Mutations in a minibinder designed against Pseudomonas PCu(A)C

The site on the Pseudomonas copper chaperone PCu(A)C joins a loop rich in proline and glycine to strands bearing methionines and histidines. A binder must cover this partly nonpolar surface while accommodating its exposed backbone and scattered charges. The structures and binding effects described here were computed, not measured.

Target sequence: MRILLSLVAALLLTPYAMAHEYEMGQLHIDHPWSRATPPGVPTGAVYFVVHNHGKQADRLLSADSPVAASAELHTTINKDGMMGMRHMEQGAEIVSGAELRLEPQGNHLMLVGLKQPLVAGQRFPLTLHFEKAGNIEVQVAVQDDAPDAHEHHHQH

Starting binder, 86 residues: DDDFEELIELLREAARYADEIDRRNYEALVRSLRDPRGLRRFLRWFRANRMQFMYGLRRIMREAGLDAERFARRFMRVMRRLLREQ

Binder helix 2 lay against the target loops around P39–P42 and G113–L114, while helix 3 ran from P38 across the strands. Each step mutated the running best, initially the starting design.

Step 1. A48E replaced a helix 3 alanine that only grazed target R35. The mutant scored above the starting design and became the running best. The glutamate also made little contact with R35, so the contacts did not explain the gain.

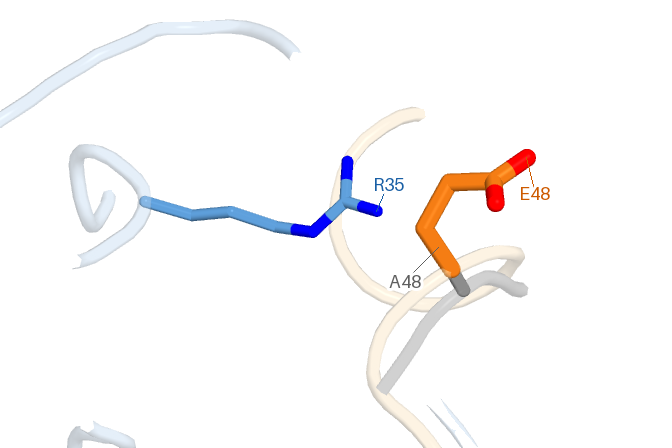
A48E beside target R35, with the old side chain in gray, the new one in orange and the target in blue. Only one of the repeated predictions is pictured each time, with dashes for its possible hydrogen bonds; some don't hold up in repeat predictions, and the text doesn't count them.

Step 2. F53Y added a hydroxyl to a helix 3 ring that rested on target P42. The design ranked far lower and was dropped. Y53 still met P42, and binder I21 gained contact with target K115. The hydroxyl may have been costly to bury without a hydrogen-bonding partner.

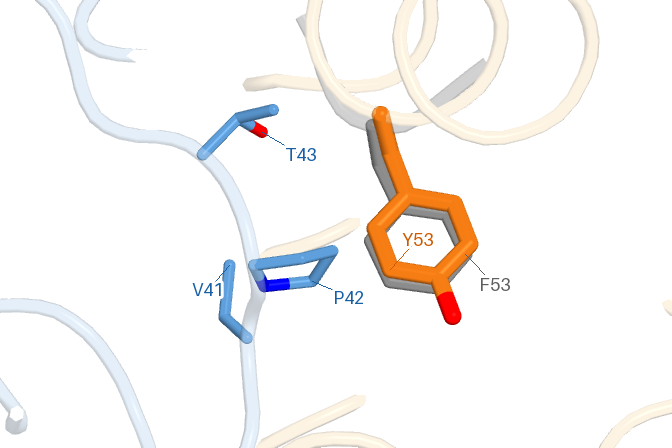
F53Y with target V41, P42 and T43.

Step 3. W45K replaced a helix 3 tryptophan that covered target P38 and V41 and hydrogen-bonded to the A36 backbone. This scored far below the running best and was discarded. The binder could not be placed reliably, probably because a flexible, charged chain was a poor substitute for a broad ring on this nonpolar patch.

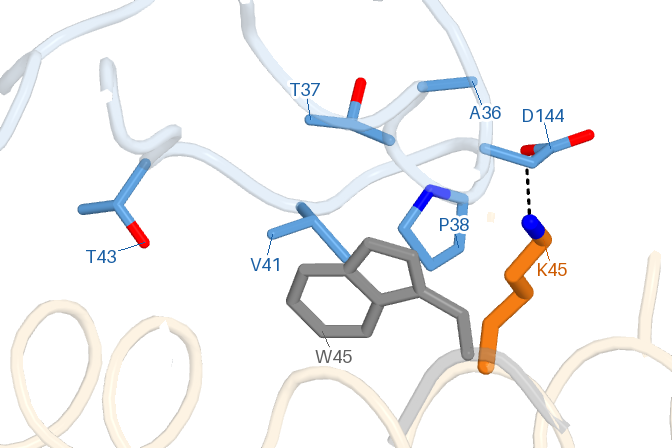
W45K with target A36, T37, P38 and V41.

Step 4. R41Y changed a helix 3 arginine that lay on target P38 and hydrogen-bonded to the T37 backbone. It ranked higher and was carried forward. Y41 covered both P38 and P39, although binder Q52 lost a hydrogen bond to target T43. An aromatic face can stack against proline rings, which plausibly accounted for the gain.

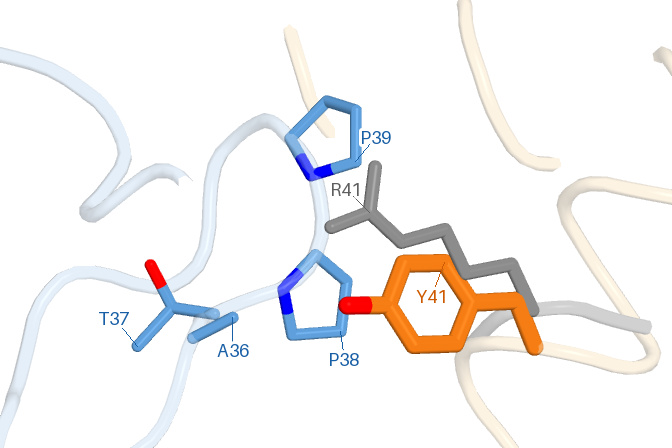
R41Y with target T37, P38 and P39.

Step 5. D22V and E27R in helix 2 were combined with E48R. D22 had brushed target P42 and G113, E27 had no lasting target contact, and E48 had lightly touched R35 and D145. The design scored level with the running best and was not kept. V22 leaned on P42, while R27 stayed off the target. R48 formed a salt bridge with D145 and a backbone hydrogen bond to R35, but brought its positive charge close to that arginine, so these effects may have cancelled.

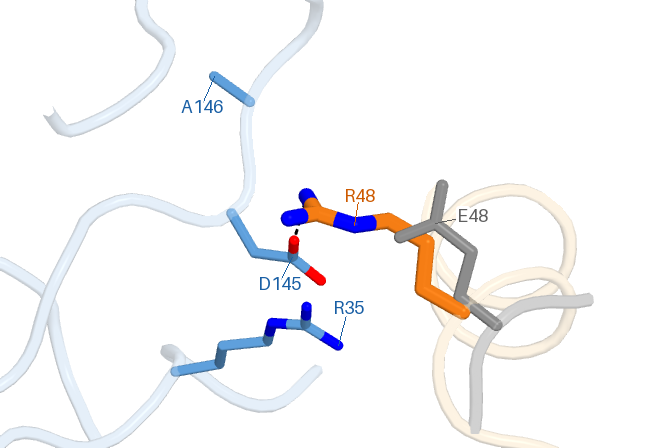
E48R with target R35, D145 and A146.

Step 6. D22V was tested alone, removing the aspartate at the fringe of target P42 and G113. The ranking was essentially unchanged, and D22 stayed. The valine again met P42, while binder R59 lost contact with target V112. Position 22 seemed too peripheral for the extra packing to matter.

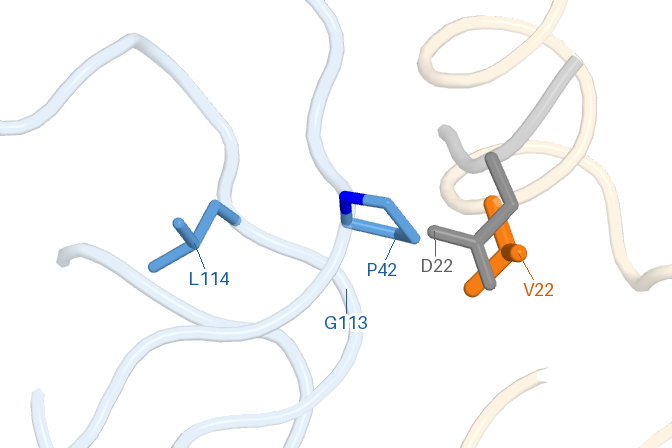
D22V with target P42, G113 and L114.

Step 7. N25Q, F42V and R59I altered contacts on both helices. N25 in helix 2 had touched target G40 and P42 and hydrogen-bonded to the L114 backbone. In helix 3, F42 had covered target V41, and R59 had paired with E72 and lain against V112. The combination ranked far lower and was rejected. Its binding mode was uncertain. Lengthening the amide, removing the ring or losing the salt bridge could each have contributed.

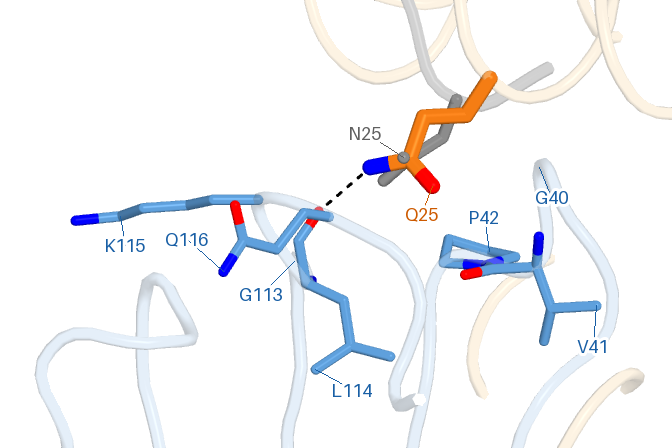
N25Q with target G40, P42 and L114.

Step 8. L29Y enlarged a helix 2 leucine seated on target G40. The mutant scored far below the running best, so leucine remained. Y29 reached target P39 as well as G40, but binder Y41 lost P39 and binder F42 lost target V41. The larger side chain apparently crowded its neighbours off the loop.

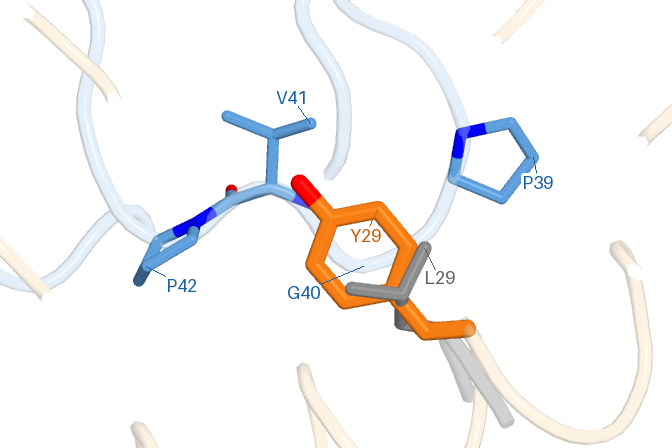
L29Y with target P39, G40 and V41.

Step 9. N25M, F42M and E48F replaced, respectively, the amide bonded to the target L114 backbone, the ring on V41 and the acid near R35 and D145. The result ranked lower and was set aside. M25 touched target G40, P42, L114 and Q116, M42 touched P38 and V41, and F48 only skimmed R35. Methionine could not reproduce the asparagine's hydrogen bond, a possible cause that this combination did not isolate.

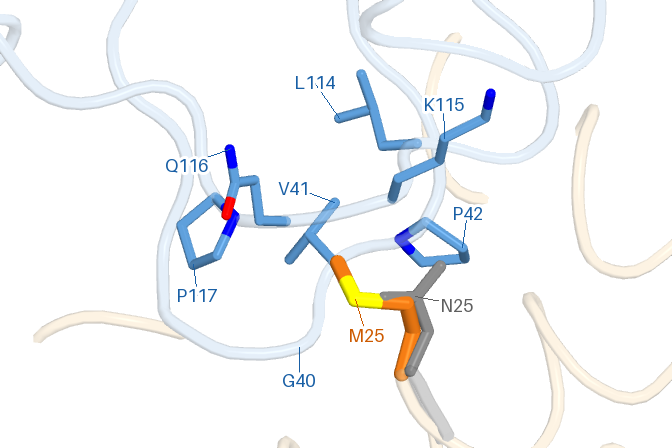
N25M with target G40, P42, L114 and Q116.

Step 10. A28L and L29R in helix 2 accompanied E48R. A28 had barely reached target G40, L29 had rested on it, and E48 had sat loosely by R35 and D145. This design scored far below the running best and was abandoned. L28 met P39 and G40, and R29 remained on G40. R48 hydrogen-bonded with R35 and D145, touched P147 and formed a salt bridge with E151. Since E48R had been tolerated in step 5, added bulk or charge over G40 was the likelier problem.

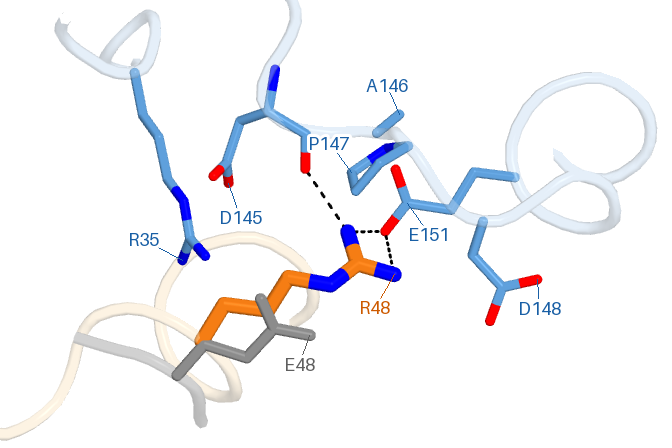
E48R with target R35, D145, P147 and E151.

Step 11. R44K exchanged a helix 3 arginine in slight contact with target A146 and P147. It ranked alongside the running best and was not adopted. K44 made a salt bridge with target D148, but an exposed ion pair competes with water and probably added little.

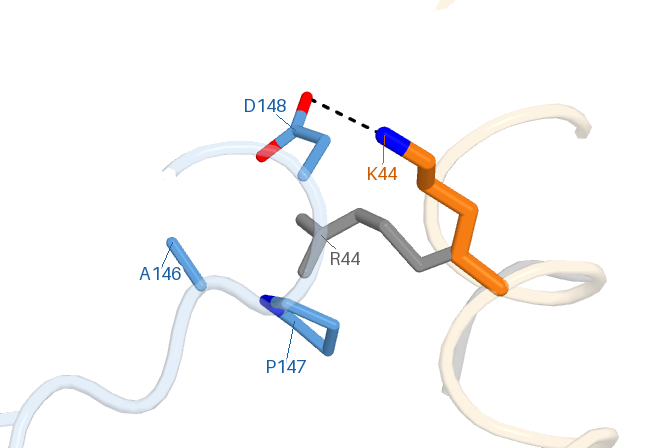
R44K with target A146, P147 and D148.

Step 12. N25I, L29W and Q52W were introduced together. N25 had bonded to the target L114 backbone, L29 had covered G40, and Q52 in helix 3 had hydrogen-bonded with T43 and lain against T43, G44 and M110. The design ranked far lower and went no further. No dependable complex was predicted. Bulk at position 29 and loss of N25 echoed earlier setbacks, but Q52W could also have been responsible.

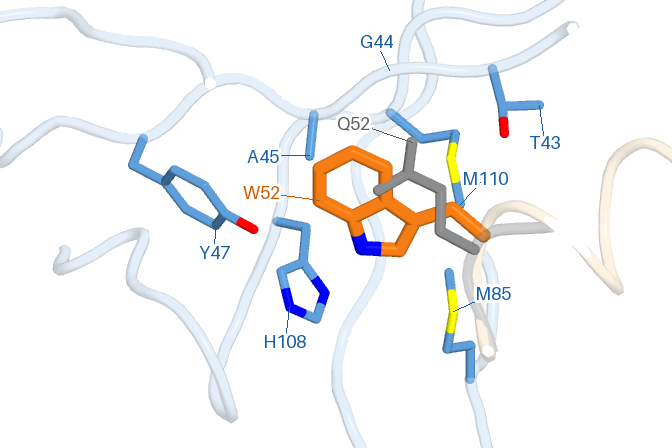
Q52W with target T43, G44 and M110.

Step 13. F53W enlarged the ring lying on target V41 and P42. The mutant scored about the same, and phenylalanine was retained. W53 kept both contacts, while the hydrogen bonding between binder Q52 and target T43 shifted. This tolerance suggested that the tyrosine in step 2 had suffered from its hydroxyl rather than from size alone.

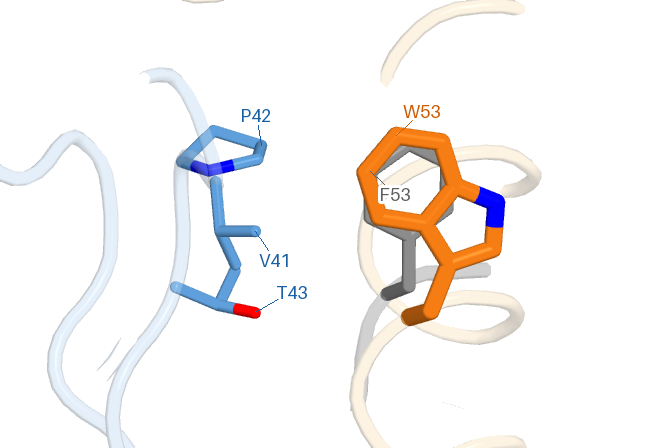
F53W with target V41, P42 and T43.

Step 14. I21Q in helix 2 was combined with Q52I and G56L in helix 3. I21 had rested on target G113, Q52 had bonded to T43 and touched G44 and M110, and G56 had scarcely reached T43. The design scored above the running best and replaced it. Q21 hydrogen-bonded to the target L114 backbone and touched G113 and K115. I52 lay against T43, G44, M85 and H108, and L56 covered P42 and T43. Binder E48 also settled against target R35, while binder Y55 lost a hydrogen bond to target E72. The new backbone bond and fuller nonpolar packing may both have helped, but no single mutation could be credited.

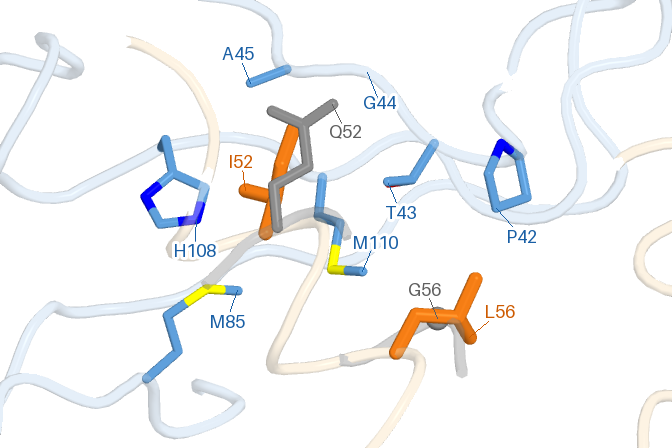
Q52I and G56L with target P42, T43, G44, M85 and H108.

Step 15. E48R alone reversed the charge of a glutamate that now formed a salt bridge with target R35. The design ranked neither higher nor lower, and E48 was kept. R48 paired with target D145 instead and made a backbone hydrogen bond to R35, despite the nearby like charge. With an acid and a base both in reach, this position appeared to accept either charge.

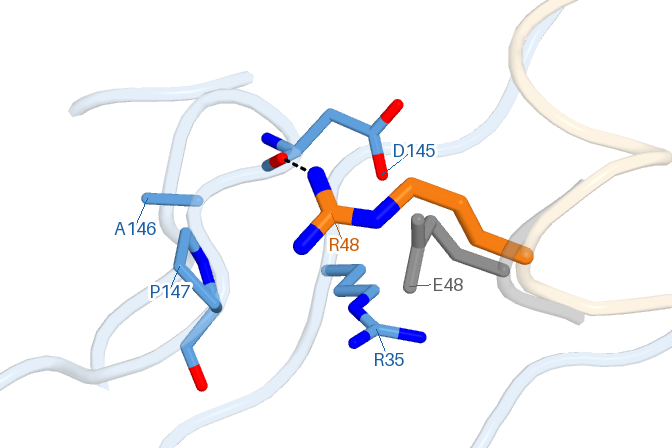
E48R with target R35, D145 and P147.

Step 16. I52M replaced the isoleucine lying on target T43, G44, M85 and H108. It scored on a par with the running best, which stood. M52 kept T43 and G44 but traded the other contacts for A45 and M110, suggesting that either nonpolar shape could fill this space.

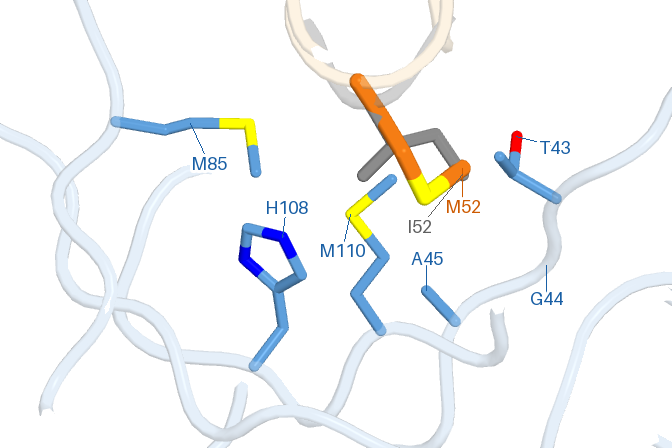
I52M with target T43, G44, A45, M85, H108 and M110.

Step 17. R58M removed a helix 3 charge that hardly touched target M82. The ranking did not move appreciably, and arginine stayed. M58 made no persistent target contact, consistent with a position outside the main interface.

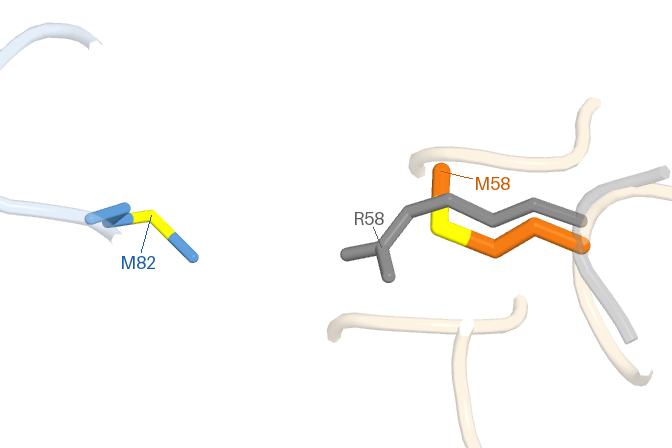
R58M near target M82.

Step 18. Y26R in helix 2 was combined with Y41I and R58W. Y26 had rested on target P42, Y41 had covered T37, P38 and P39 and hydrogen-bonded to the T37 backbone, and R58 had grazed M82. The mutant ranked far lower and was discarded. R26 only brushed G40 and P42, I41 retained just P38, and W58 did not engage the target. Removing the tyrosine rings from the prolines was the likely cause, although their separate costs were unresolved.

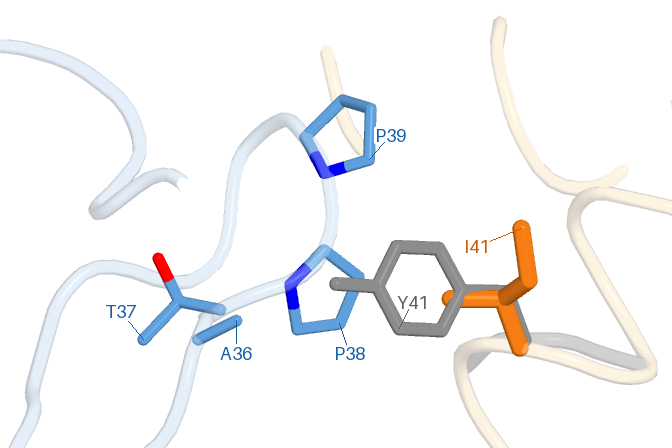
Y41I with target T37, P38 and P39.

The best design overall came from step 14 and carried I21Q, R41Y, A48E, Q52I and G56L. It ranked far higher than the starting design, and its interface was predicted with confidence.

Final binder: DDDFEELIELLREAARYADEQDRRNYEALVRSLRDPRGLRYFLRWFRENRMIFMYLLRRIMREAGLDAERFARRFMRVMRRLLREQ

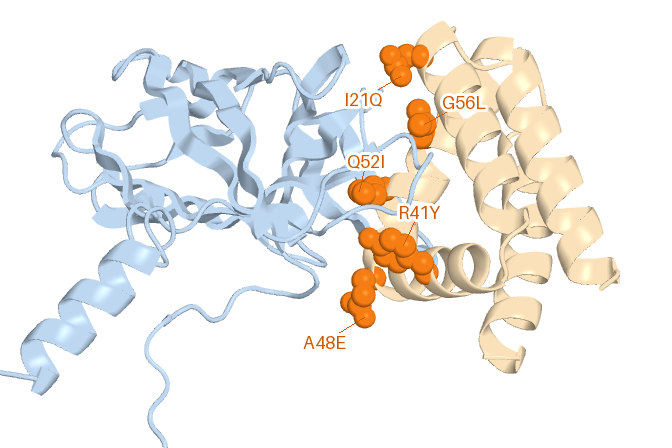
The final complex, with the target in pale blue, the binder in pale orange and side chains that differ from the start as orange spheres.

The predictions favored a binder that wrapped the target's P38–P42 loop in aromatic rings. Binder W45 on P38 and V41, and Y41 on P38 and P39, had the clearest support. Position 53 accepted phenylalanine or tryptophan, and position 29 favored leucine over G40. Y26 and F42 completed this cover, although they were changed only in combinations.

Elsewhere, the favored design directed the amides of Q21 and N25 at the target L114 backbone. It placed isoleucine at position 52, where methionine served equally, and leucine at 56 beside target T43. Binder M51 and Y55, never varied, lay on target M85 and its neighbours, and R59 paired with target E72. Position 48 took glutamate or arginine, while the changes tried at 22, 44 and 58 offered no predicted gain. The predictions argued against lysine at 45, tyrosine at 53 and bulkier residues at 29, and, less directly, against giving up N25 or the tyrosines that covered the target's prolines.